Mutating a minibinder against an IrrE N-terminal-like domain-containing protein

The target was a bacterial IrrE N-terminal-like domain-containing protein.

Target sequence: MRRRHFLFLLGGSLLLPLKTTPAWPICNSVSVLDAPLELEGKWGGSAPSDAAAVMERMRTACLAGVALVSDRQPDRLRVDNHAGTLPSIWLHSQPPRTGWIIVSIGTRDWCKLAYQFGHELGHVLCNSWQSDAKPQTPCQWIEEALVEAFSLRGLGLLADAWEHAPPFPRDAAFADAIRNYREKMVVDYRAASKEQDETASLRTWFNRHEASLHVNGGVKAAAGAVSTMLDLLESDATMIADLGALNRWPGRSGVALHHYLNLWEKSCAELKAPGRLPVRLRNLLAQQ

Starting minibinder sequence: MIPNPILEEIYFYLADGPVKKLTSEELDEVLDEVEEIMKEAFPHDELISSTIDIMRDKLHELKK

Here is the predicted structure of the unmutated complex.
Amino acid sequence: MRRRHFLFLLGGSLLLPLKTTPAWPICNSVSVLDAPLELEGKWGGSAPSDAAAVMERMRTACLAGVALVSDRQPDRLRVDNHAGTLPSIWLHSQPPRTGWIIVSIGTRDWCKLAYQFGHELGHVLCNSWQSDAKPQTPCQWIEEALVEAFSLRGLGLLADAWEHAPPFPRDAAFADAIRNYREKMVVDYRAASKEQDETASLRTWFNRHEASLHVNGGVKAAAGAVSTMLDLLESDATMIADLGALNRWPGRSGVALHHYLNLWEKSCAELKAPGRLPVRLRNLLAQQ
Amino acid sequence: MIPNPILEEIYFYLADGPVKKLTSEELDEVLDEVEEIMKEAFPHDELISSTIDIMRDKLHELKK
């Protein structure tokens, strides 16, 4: 029974990696800040314009004061809502030059929407939105932890902005709901980083989980790294520019850790990004 | 999260013709079988069921 139907599907699916037709210009000036949001799918009892307002505020919060450097950004973001599923970024470039984000919210579930969108927006910043952007072990955990941390940082900033200028009339108090939603996750991720040892470093966690990370690149497997990534991004927001340098080399996250960090640092230099994040991670992973 | 690219390739293959030729029941059976095969091939991929559900929603919309 194993692989009988897989061989059938391989015959059909392996003929279809559509090559993206446009070569990216060397000087792409389009910023993900400016990319229009095109909402699709079923938004239930939520008006699509209200959902767009939440996501635009979250994008502004995530990217405030950040000098984005990238040569691979989409012209627009498509956002589909599929309630009862998990959020994701689809790697297909159809329509062309479009980042394709999936969110999964119910009616007016603004904390979830902001969080899910922020996470998938992080993948777009990591150049993980085109059909050739295959997630690969052993290093995909780094991107997943980073984009989770990016979203958690963004939620804190969103709450502050919401308190001052809510997107809906008389809604400033909802900022506390956003902060509470964020704090629950931050507490859980800090616990995951320590497990049974309150003094555990990122290196200690990595040593314990390395075998799992070789076969699982999802955010659940990366959970113990999220709080460290959050601390880095909150200490120096200029490091967010280093995300645009990710995955610009053959093999992407499918290379050994030391090679991944070296390629990322080299890619930062090519883009004139700060290059601090790969250096900081190398140092933390060398500590015992 | 980033779904397995094989699933996206299968989605576009189905969308490009088979969705018009299959009944809704046959389409669901194909998707269930793809899910089973993918879970066996990629036992650590936690997105397979969710991605299949999204594919199901989108392909049934295309049949209308």
């Amino acid at each position: 029974m194993r692989r009988r139907h897989f061989l059938f599907l391989l015959g059909g699916s392996l003929l279809l990696p559509l090559k993206t037709t446009p070569a990216w210009p060397i000087c792409n000036s389009v910023s993900v800040l400016d990319a229009p949001l095109e909402l699709e799918g079923k938004w239930g009892g939520s008006a699509p314009s209200d959902a767009a307002a939440v996501m635009e505020r979250m994008r502004t919060a995530c990217l405030a004061g950040v000098a984005l450097v990238s040569d691979r950004q989409p012209d627009r973001l498509r956002v589909d809502n599929h309630a009862g599923t998990l959020p994701s970024i689809w790697l297909h470039s159809q329509p062309p030059r479009t980042g394709w984000i999936i969110v999964s919210i119910g009616t007016r579930d603004w904390c979830k929407l902001a969080y899910q969108f922020g996470h998938e927006l992080g993948h777009v910043l990591c150049n993980s939105w085109q059909s050739d952007a295959k997630p690969q072990t052993p290093c995909q955990w780094i991107e997943e932890a980073l984009v989770e941390a990016f979203s958690l940082r963004g939620l804190g900033l969103l709450a502050d902005a919401w308190e001052h200028a809510p997107p809906f009339p008389r809604d400033a108090a909802f900022a506390d709901a956003i902060r509470n939603y964020r704090e629950k996750m931050v507490v859980d991720y800090r616990a995951a980083s320590k497990e049974q040892d309150e003094t555990a470093s990122l290196r200690t966690w990595f040593n314990r989980h390395e075998a799992s990370l070789h076969v699982n690149g999802g955010v659940k497997a990366a959970a113990g790294a999220v709080s460290t990534m959050l601390d880095l991004l909150e200490s120096d927001a200029t490091m967010i520019a280093d995300l645009g340098a990710l995955n610009r080399w053959p093999g992407r996250s499918g290379v050994a850790l030391h090679h991944y960090l070296n390629l990322w640092e080299k890619s930062c230099a090519e883009l004139k990004a700060p290059g601090r994040l790969p250096v900081r991670l190398r140092n933390l992973l060398a500590q015992q | 999260m980033i779904p397995n690219p094989i699933l996206e390739e299968i989605y576009f293959y189905l969308a490009d013709g088979p969705v018009k030729k299959l009944t809704s029941e046959e389409l669901d059976e194909v998707l269930d079988e793809v899910e089973e095969i993918m879970k066996e091939a990629f036992p650590h991929d936690e997105l397979i069921s969710s991605t299949i559900d999204i594919m199901r929603d989108k392909l049934h919309e295309l049949k209308k």

Every effect reported here rested on a structure prediction model's score for the interface, so structures and outcomes alike were computed, not measured.

The first mutant, Glu33Thr, scored level with the starting design, which remained the running best. Position 33 lay in the binder's second helix, and neither side chain made a lasting contact with the target, which probably explained why removing the charge mattered so little.

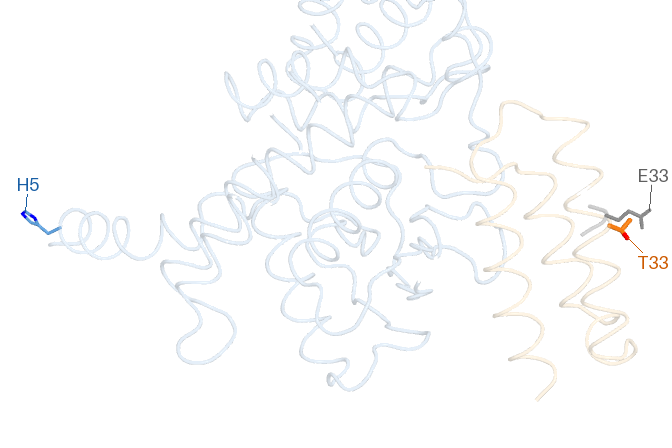
Glu33Thr is shown with target His5, with the old side chain in gray, the new one in orange and the target in blue. Here and below, any dashes link polar atoms that lie close in one sampled model; some don't hold up in repeat predictions, and the text doesn't count them.

Tyr11Phe + Lys58Arg scored below the running best. In the binder's first helix, either ring at position 11 rested against target Trp90. In its third helix, Lys58 had formed a salt bridge with target Asp80 and leaned on target His82 and Trp90. Arginine lost these contacts but stayed near the like charge of target Arg78, making it the likelier cause, although the mutations were not separated.

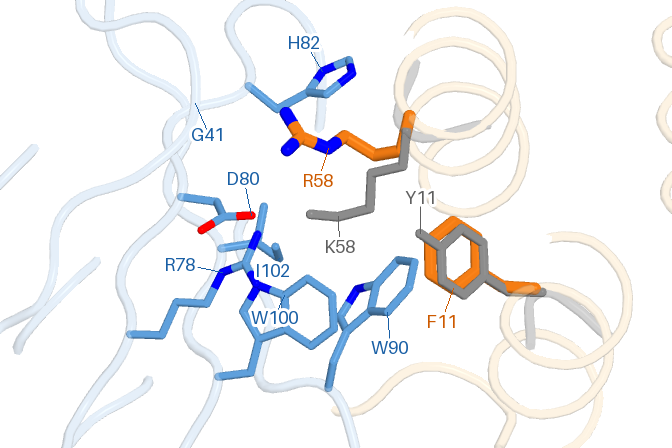
Lys58Arg and Tyr11Phe are shown with target Arg78, Asp80, His82 and Trp90.

Lys58Glu alone was inferior by the score. Reversing the charge exchanged partners: glutamate formed a salt bridge with target Arg78 but sat near the negative target Asp80. It hydrogen-bonded to target His82 and no longer reached target Trp90. Lysine's combination of a positive tip and a long, flexible stem apparently suited this mixed-charge patch better.

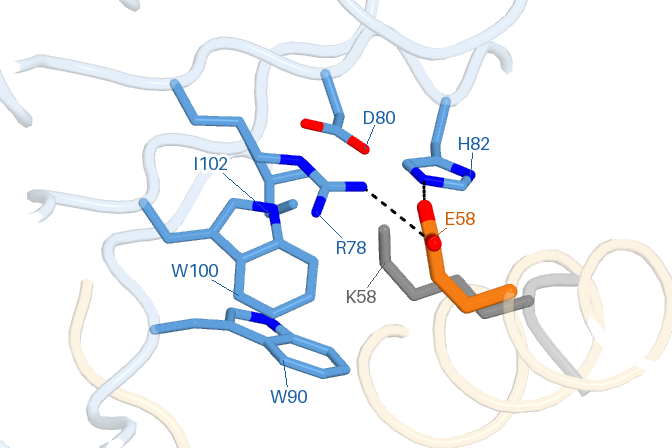
Lys58Glu is shown with target Arg78, Asp80, His82 and Trp90.

Ser50Lys + Lys58Arg scored far below the running best. Binder Ser50, in the third helix, had touched target Leu86 and hydrogen-bonded to its backbone. The mutant could not be placed reliably on the target, so there were no new contacts from which to explain the drop.

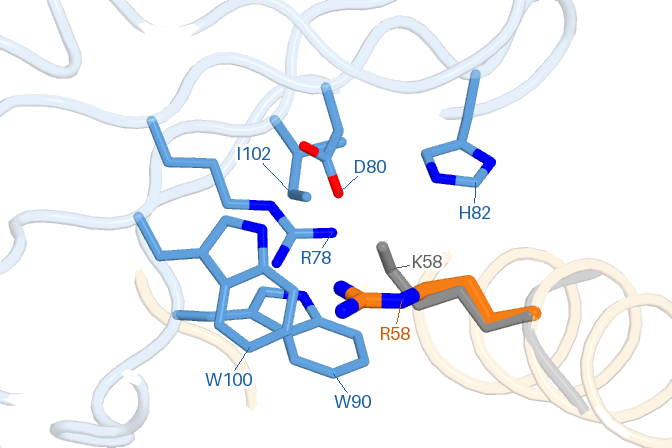
Lys58Arg is shown with target Arg78, Asp80, His82 and Trp90, with the mutant laid onto the earlier design's pose.

Glu8Gln + Ile54Phe was expected to enhance affinity and became the running best. In the first helix, Gln8 kept glutamate's contacts with target Trp90 and Leu91. In the third, Phe54 retained those with target His82, Thr85, Trp90 and Ile102 and also reached target Trp100, suggesting that a larger ring filled this aromatic surface better. Binder Glu9 also gained a salt bridge with target Lys134, and neither mutation could be credited alone.

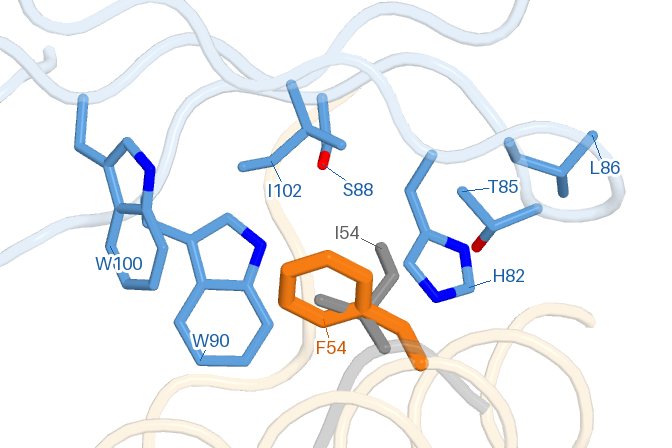
Ile54Phe is shown with target His82, Thr85, Trp90, Trp100 and Ile102.

Glu46His + Thr51Lys + Phe54Tyr was far inferior by the score. Binder loop residue 46 lost its faint contact with target Asn216 and Lys220. In the third helix, Lys51 stayed against target Trp90 and added hydrogen bonds to target Ser88 and the Leu86 backbone, while Tyr54 bonded to target Asp80 and Trp100. Burying polar groups costs them their interactions with water, and these new bonds may not have repaid that cost.

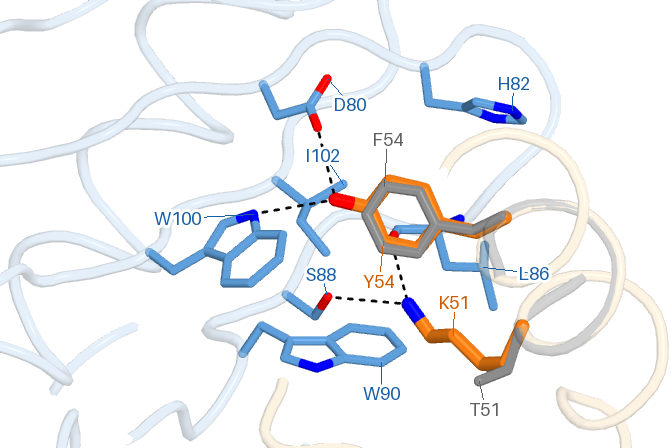
Phe54Tyr and Thr51Lys are shown with target Asp80, Leu86, Ser88, Trp90 and Trp100, with the old binder laid onto the new pose.

Pro3Val + Asp16Ala + Phe42Tyr scored above the running best, and all three mutations were carried forward. In the binder's N-terminal loop, Pro3 had rested on target Ser88 and Trp90. Valine kept the Trp90 contact and formed a backbone-to-backbone hydrogen bond with target Ile89. Proline has no amide hydrogen to donate, so supplying one was a plausible, though unisolated, source of the gain. Binder positions 16 and 42 had no persistent target contact before or after.

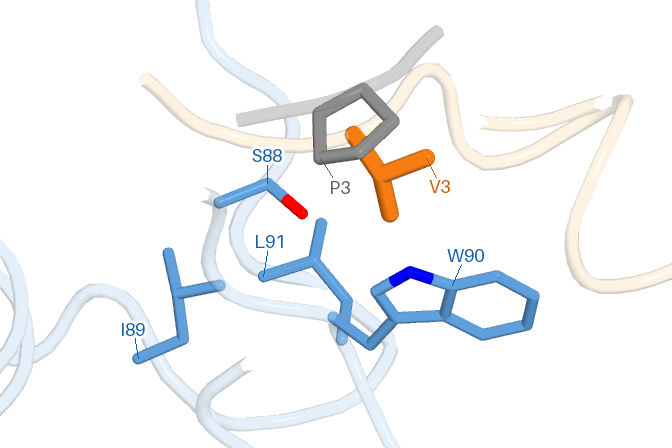
Pro3Val is shown with target Ser88, Ile89, Trp90 and Leu91.

Leu47Tyr + Phe54Tyr, both in the third helix, was expected to reduce affinity. Binder residue 47 kept its contact with target Leu86 but lost target Ser88. Tyr54 again hydrogen-bonded to target Asp80 and Trp100, with the ring's packing partners unchanged. Its presence in two lower-scoring mutants suggested that the hydroxyl was unwelcome, although it was never tested alone.

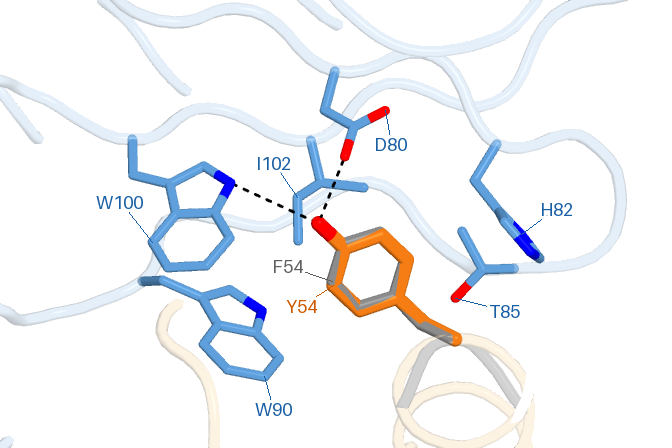
Phe54Tyr is shown with target Asp80, His82, Trp90 and Trp100, with the old binder laid onto the new pose.

Asp53Ser proved superior by the score and was kept. Aspartate, in the third helix, had only grazed target His82 and Thr85. Serine hydrogen-bonded to His82 through both side chain and backbone, and the backbone of binder Phe54 joined in, while binder Asp57 gave up its own bond. The smaller, neutral residue probably let the helix settle against the histidine.

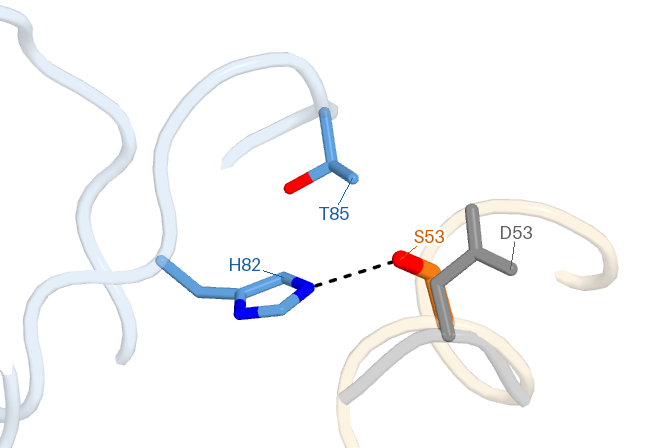
Asp53Ser is shown with target His82 and Thr85.

With Pro5Met + Asp57Thr, the design fell far below the running best. In the first helix, Met5 reached target Leu91 and Pro135 in addition to Lys134, while Thr57 in the third kept only a glancing contact with target His82. The binder shifted, and its Met1 lost backbone hydrogen bonds to target Ile89, His119 and Glu120. Disturbing the N-terminus seemed to outweigh the added packing, whichever mutation caused it.

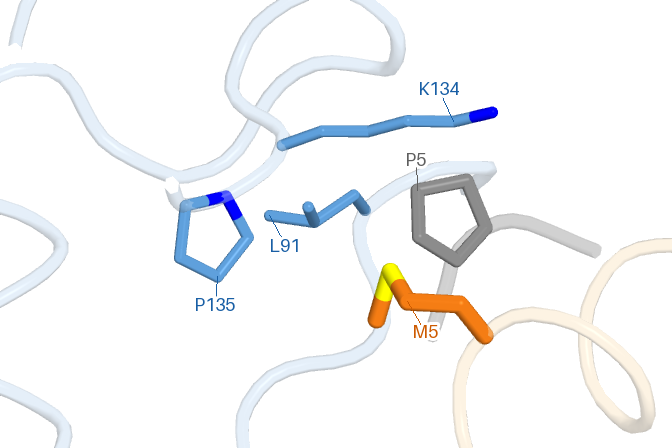
Pro5Met is shown with target Leu91, Lys134 and Pro135.

Met1Ser was predicted to reduce affinity. The binder's first residue kept its backbone hydrogen bonds to target Ile89, His119 and Glu120 but lost the one to target His123. Methionine's packing against target Glu144, Gly218 and Val219 also disappeared, presumably because serine was too short to reach them.

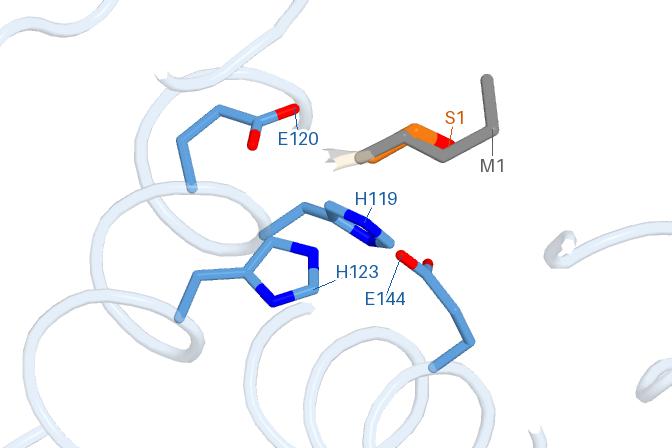
Met1Ser is shown with target His119, Glu120, His123 and Glu144, with the old binder laid onto the new pose.

Ile2Val, in the same loop, scored far below the running best. Valine still touched target Ile89, Leu91, His123 and Pro135 and gained a backbone hydrogen bond to target Lys134, but it no longer reached target Ser128. Binder Met1 also lost its packing against target Glu144, Gly218 and Val219. Isoleucine's one extra carbon thus appeared both to fill its own site and to help position its neighbor.

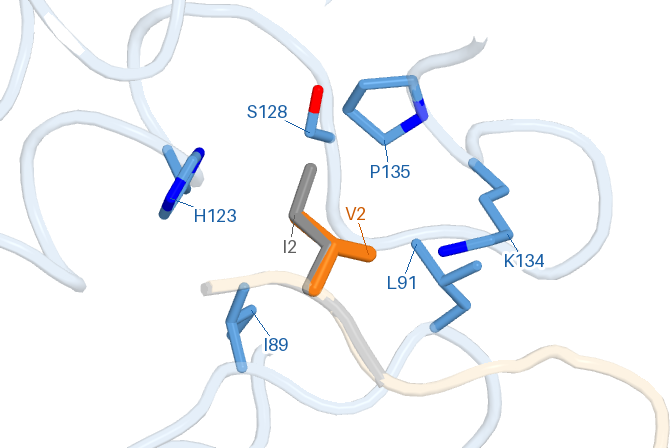
Ile2Val is shown with target Ile89, Leu91, His123, Ser128, Lys134 and Pro135, with the old binder laid onto the new pose.

Glu46Asp left the score essentially unchanged and was not adopted. The binder's loop glutamate had lain against target Lys220, whereas the shorter aspartate only brushed it and target Leu86. With the charge preserved, that packing seemed dispensable.

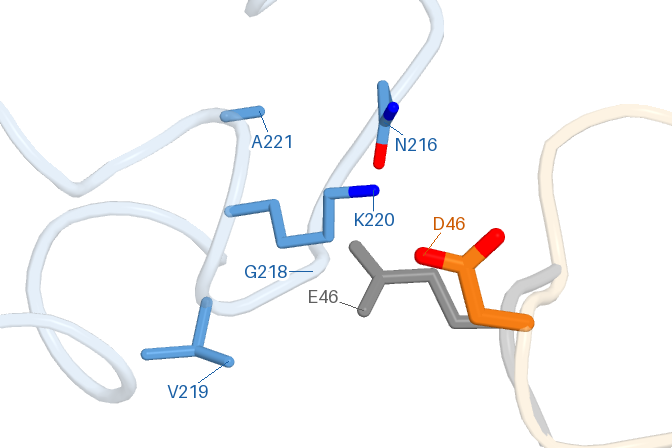
Glu46Asp is shown with target Asn216, Val219 and Lys220.

Met1Glu + His44Asn was expected to reduce affinity sharply. Binder Glu1 gained a hydrogen bond to the backbone of target Val219, but lost the bond to target His123 and brought a negative charge close to target Glu144. In the loop before the third helix, Asn44 kept histidine's contact with target Asn216 but not Val215. Charge repulsion was a reasonable explanation, though position 44 may have contributed.

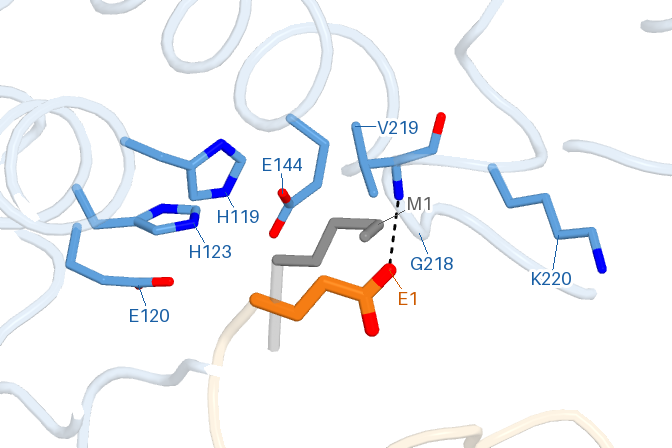
Met1Glu is shown with target His119, Glu120, His123, Glu144 and Val219.

Ile6Thr + Gln8Glu + Lys21Gln scored about the same as the running best, which stayed in place. Binder positions 6 and 21 had no stable target contact in either form. The restored Glu8 kept glutamine's contacts and added packing and a hydrogen bond at target His92. This tolerance suggested, without proving it, that Phe54 had driven the earlier gain from Glu8Gln + Ile54Phe.

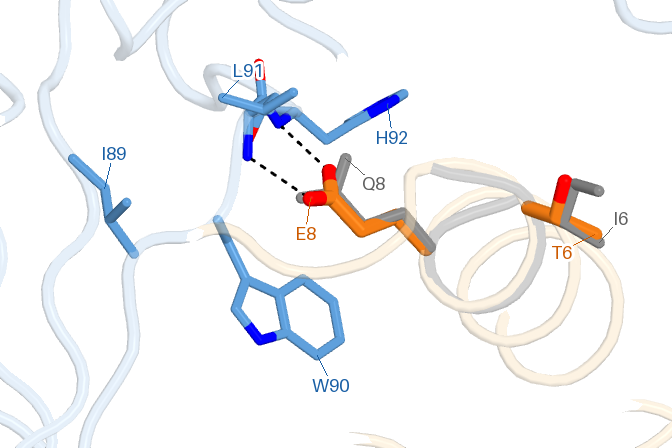
Gln8Glu and Ile6Thr are shown with target Ile89, Trp90, Leu91 and His92, with the old binder laid onto the new pose.

By the score, Met1Tyr + Tyr11Phe + His44Asn was inferior. Binder Tyr1 kept target Val219 as a partner but lay against target Leu86 and Ser88 instead of Glu144 and Gly218, and lost the backbone bonds to target His119 and His123. Binder Phe11 stayed on target Trp90, while Asn44 traded packing for a hydrogen bond to the backbone of target Val215. The bulky ring may have fitted methionine's site poorly, but its effect was not isolated.

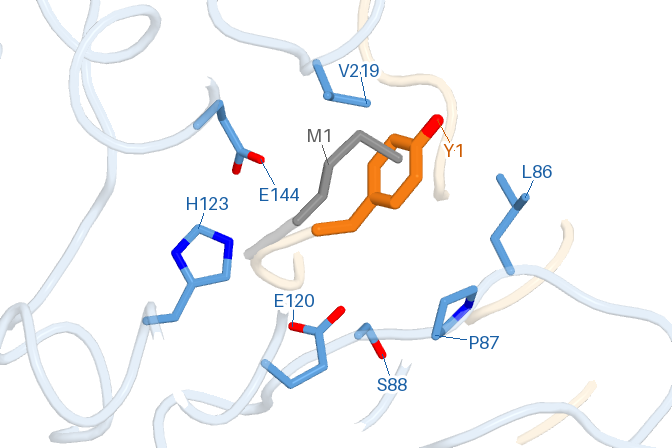
Met1Tyr is shown with target Leu86, Ser88, Glu120, His123 and Val219.

Met1Leu + Ser53Ala + Phe54Ile scored below the running best. Binder Leu1 preserved methionine's packing but lost the backbone bond to target Glu120. Binder residues 53 and 54 lost their hydrogen bonds to target His82, and Ile54 no longer reached target Asp80 or Trp100. These losses agreed with the earlier results in the third helix, so leucine's own effect remained uncertain.

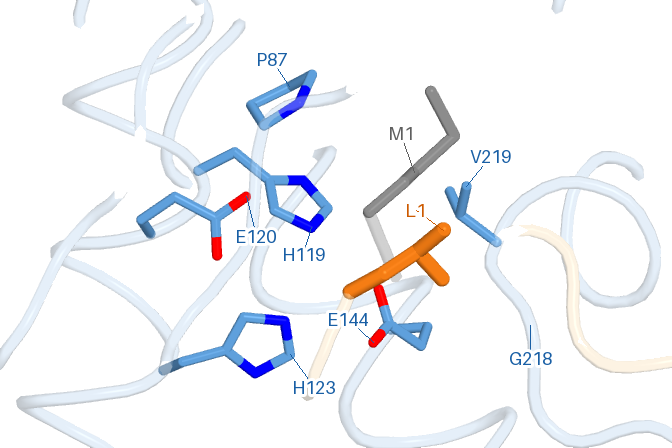
Met1Leu is shown with target His119, Glu120, His123, Glu144, Gly218 and Val219.

The best design overall carried Pro3Val + Glu8Gln + Asp16Ala + Phe42Tyr + Asp53Ser + Ile54Phe. It scored far above the starting design, and its interface was predicted with confidence.

Final sequence: MIVNPILQEIYFYLAAGPVKKLTSEELDEVLDEVEEIMKEAYPHDELISSTISFMRDKLHELKK

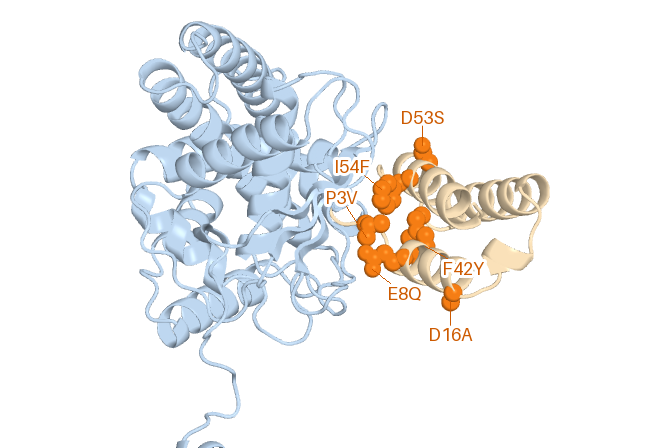
The final complex is shown with the target in pale blue, the binder in pale orange and the side chains that differ from the start as orange spheres.

The predictions favored a binder that held this target mainly through its N-terminal loop and third helix. In the loop, they favored methionine at position 1, with its backbone bonded to target Ile89, His119, Glu120 and His123 and its flexible, nonpolar side chain against target Glu144, Gly218 and Val219. Position 2 did best with the full bulk of isoleucine. At position 3, the preferred design had valine, whose backbone could pair with target Ile89.

In the third helix, the predictions favored a small hydrogen-bonding serine at 53 beside target His82, phenylalanine at 54 against target Trp90, Trp100 and Ile102, and lysine at 58 paired with target Asp80. Binder position 8 appeared to accept glutamate or glutamine, 33 glutamate or threonine, and 46 either acidic residue.

The clearest changes to avoid were shortening binder residues 1 or 2 and reversing the charge at 58. Combined mutants also argued, less directly, against an acidic or aromatic residue at 1, tyrosine at 54, arginine at 58, lysine at 50 or 51, and anything that dislodged the N-terminus. Extra hydrogen bonds or packing did not by themselves ensure higher predicted affinity.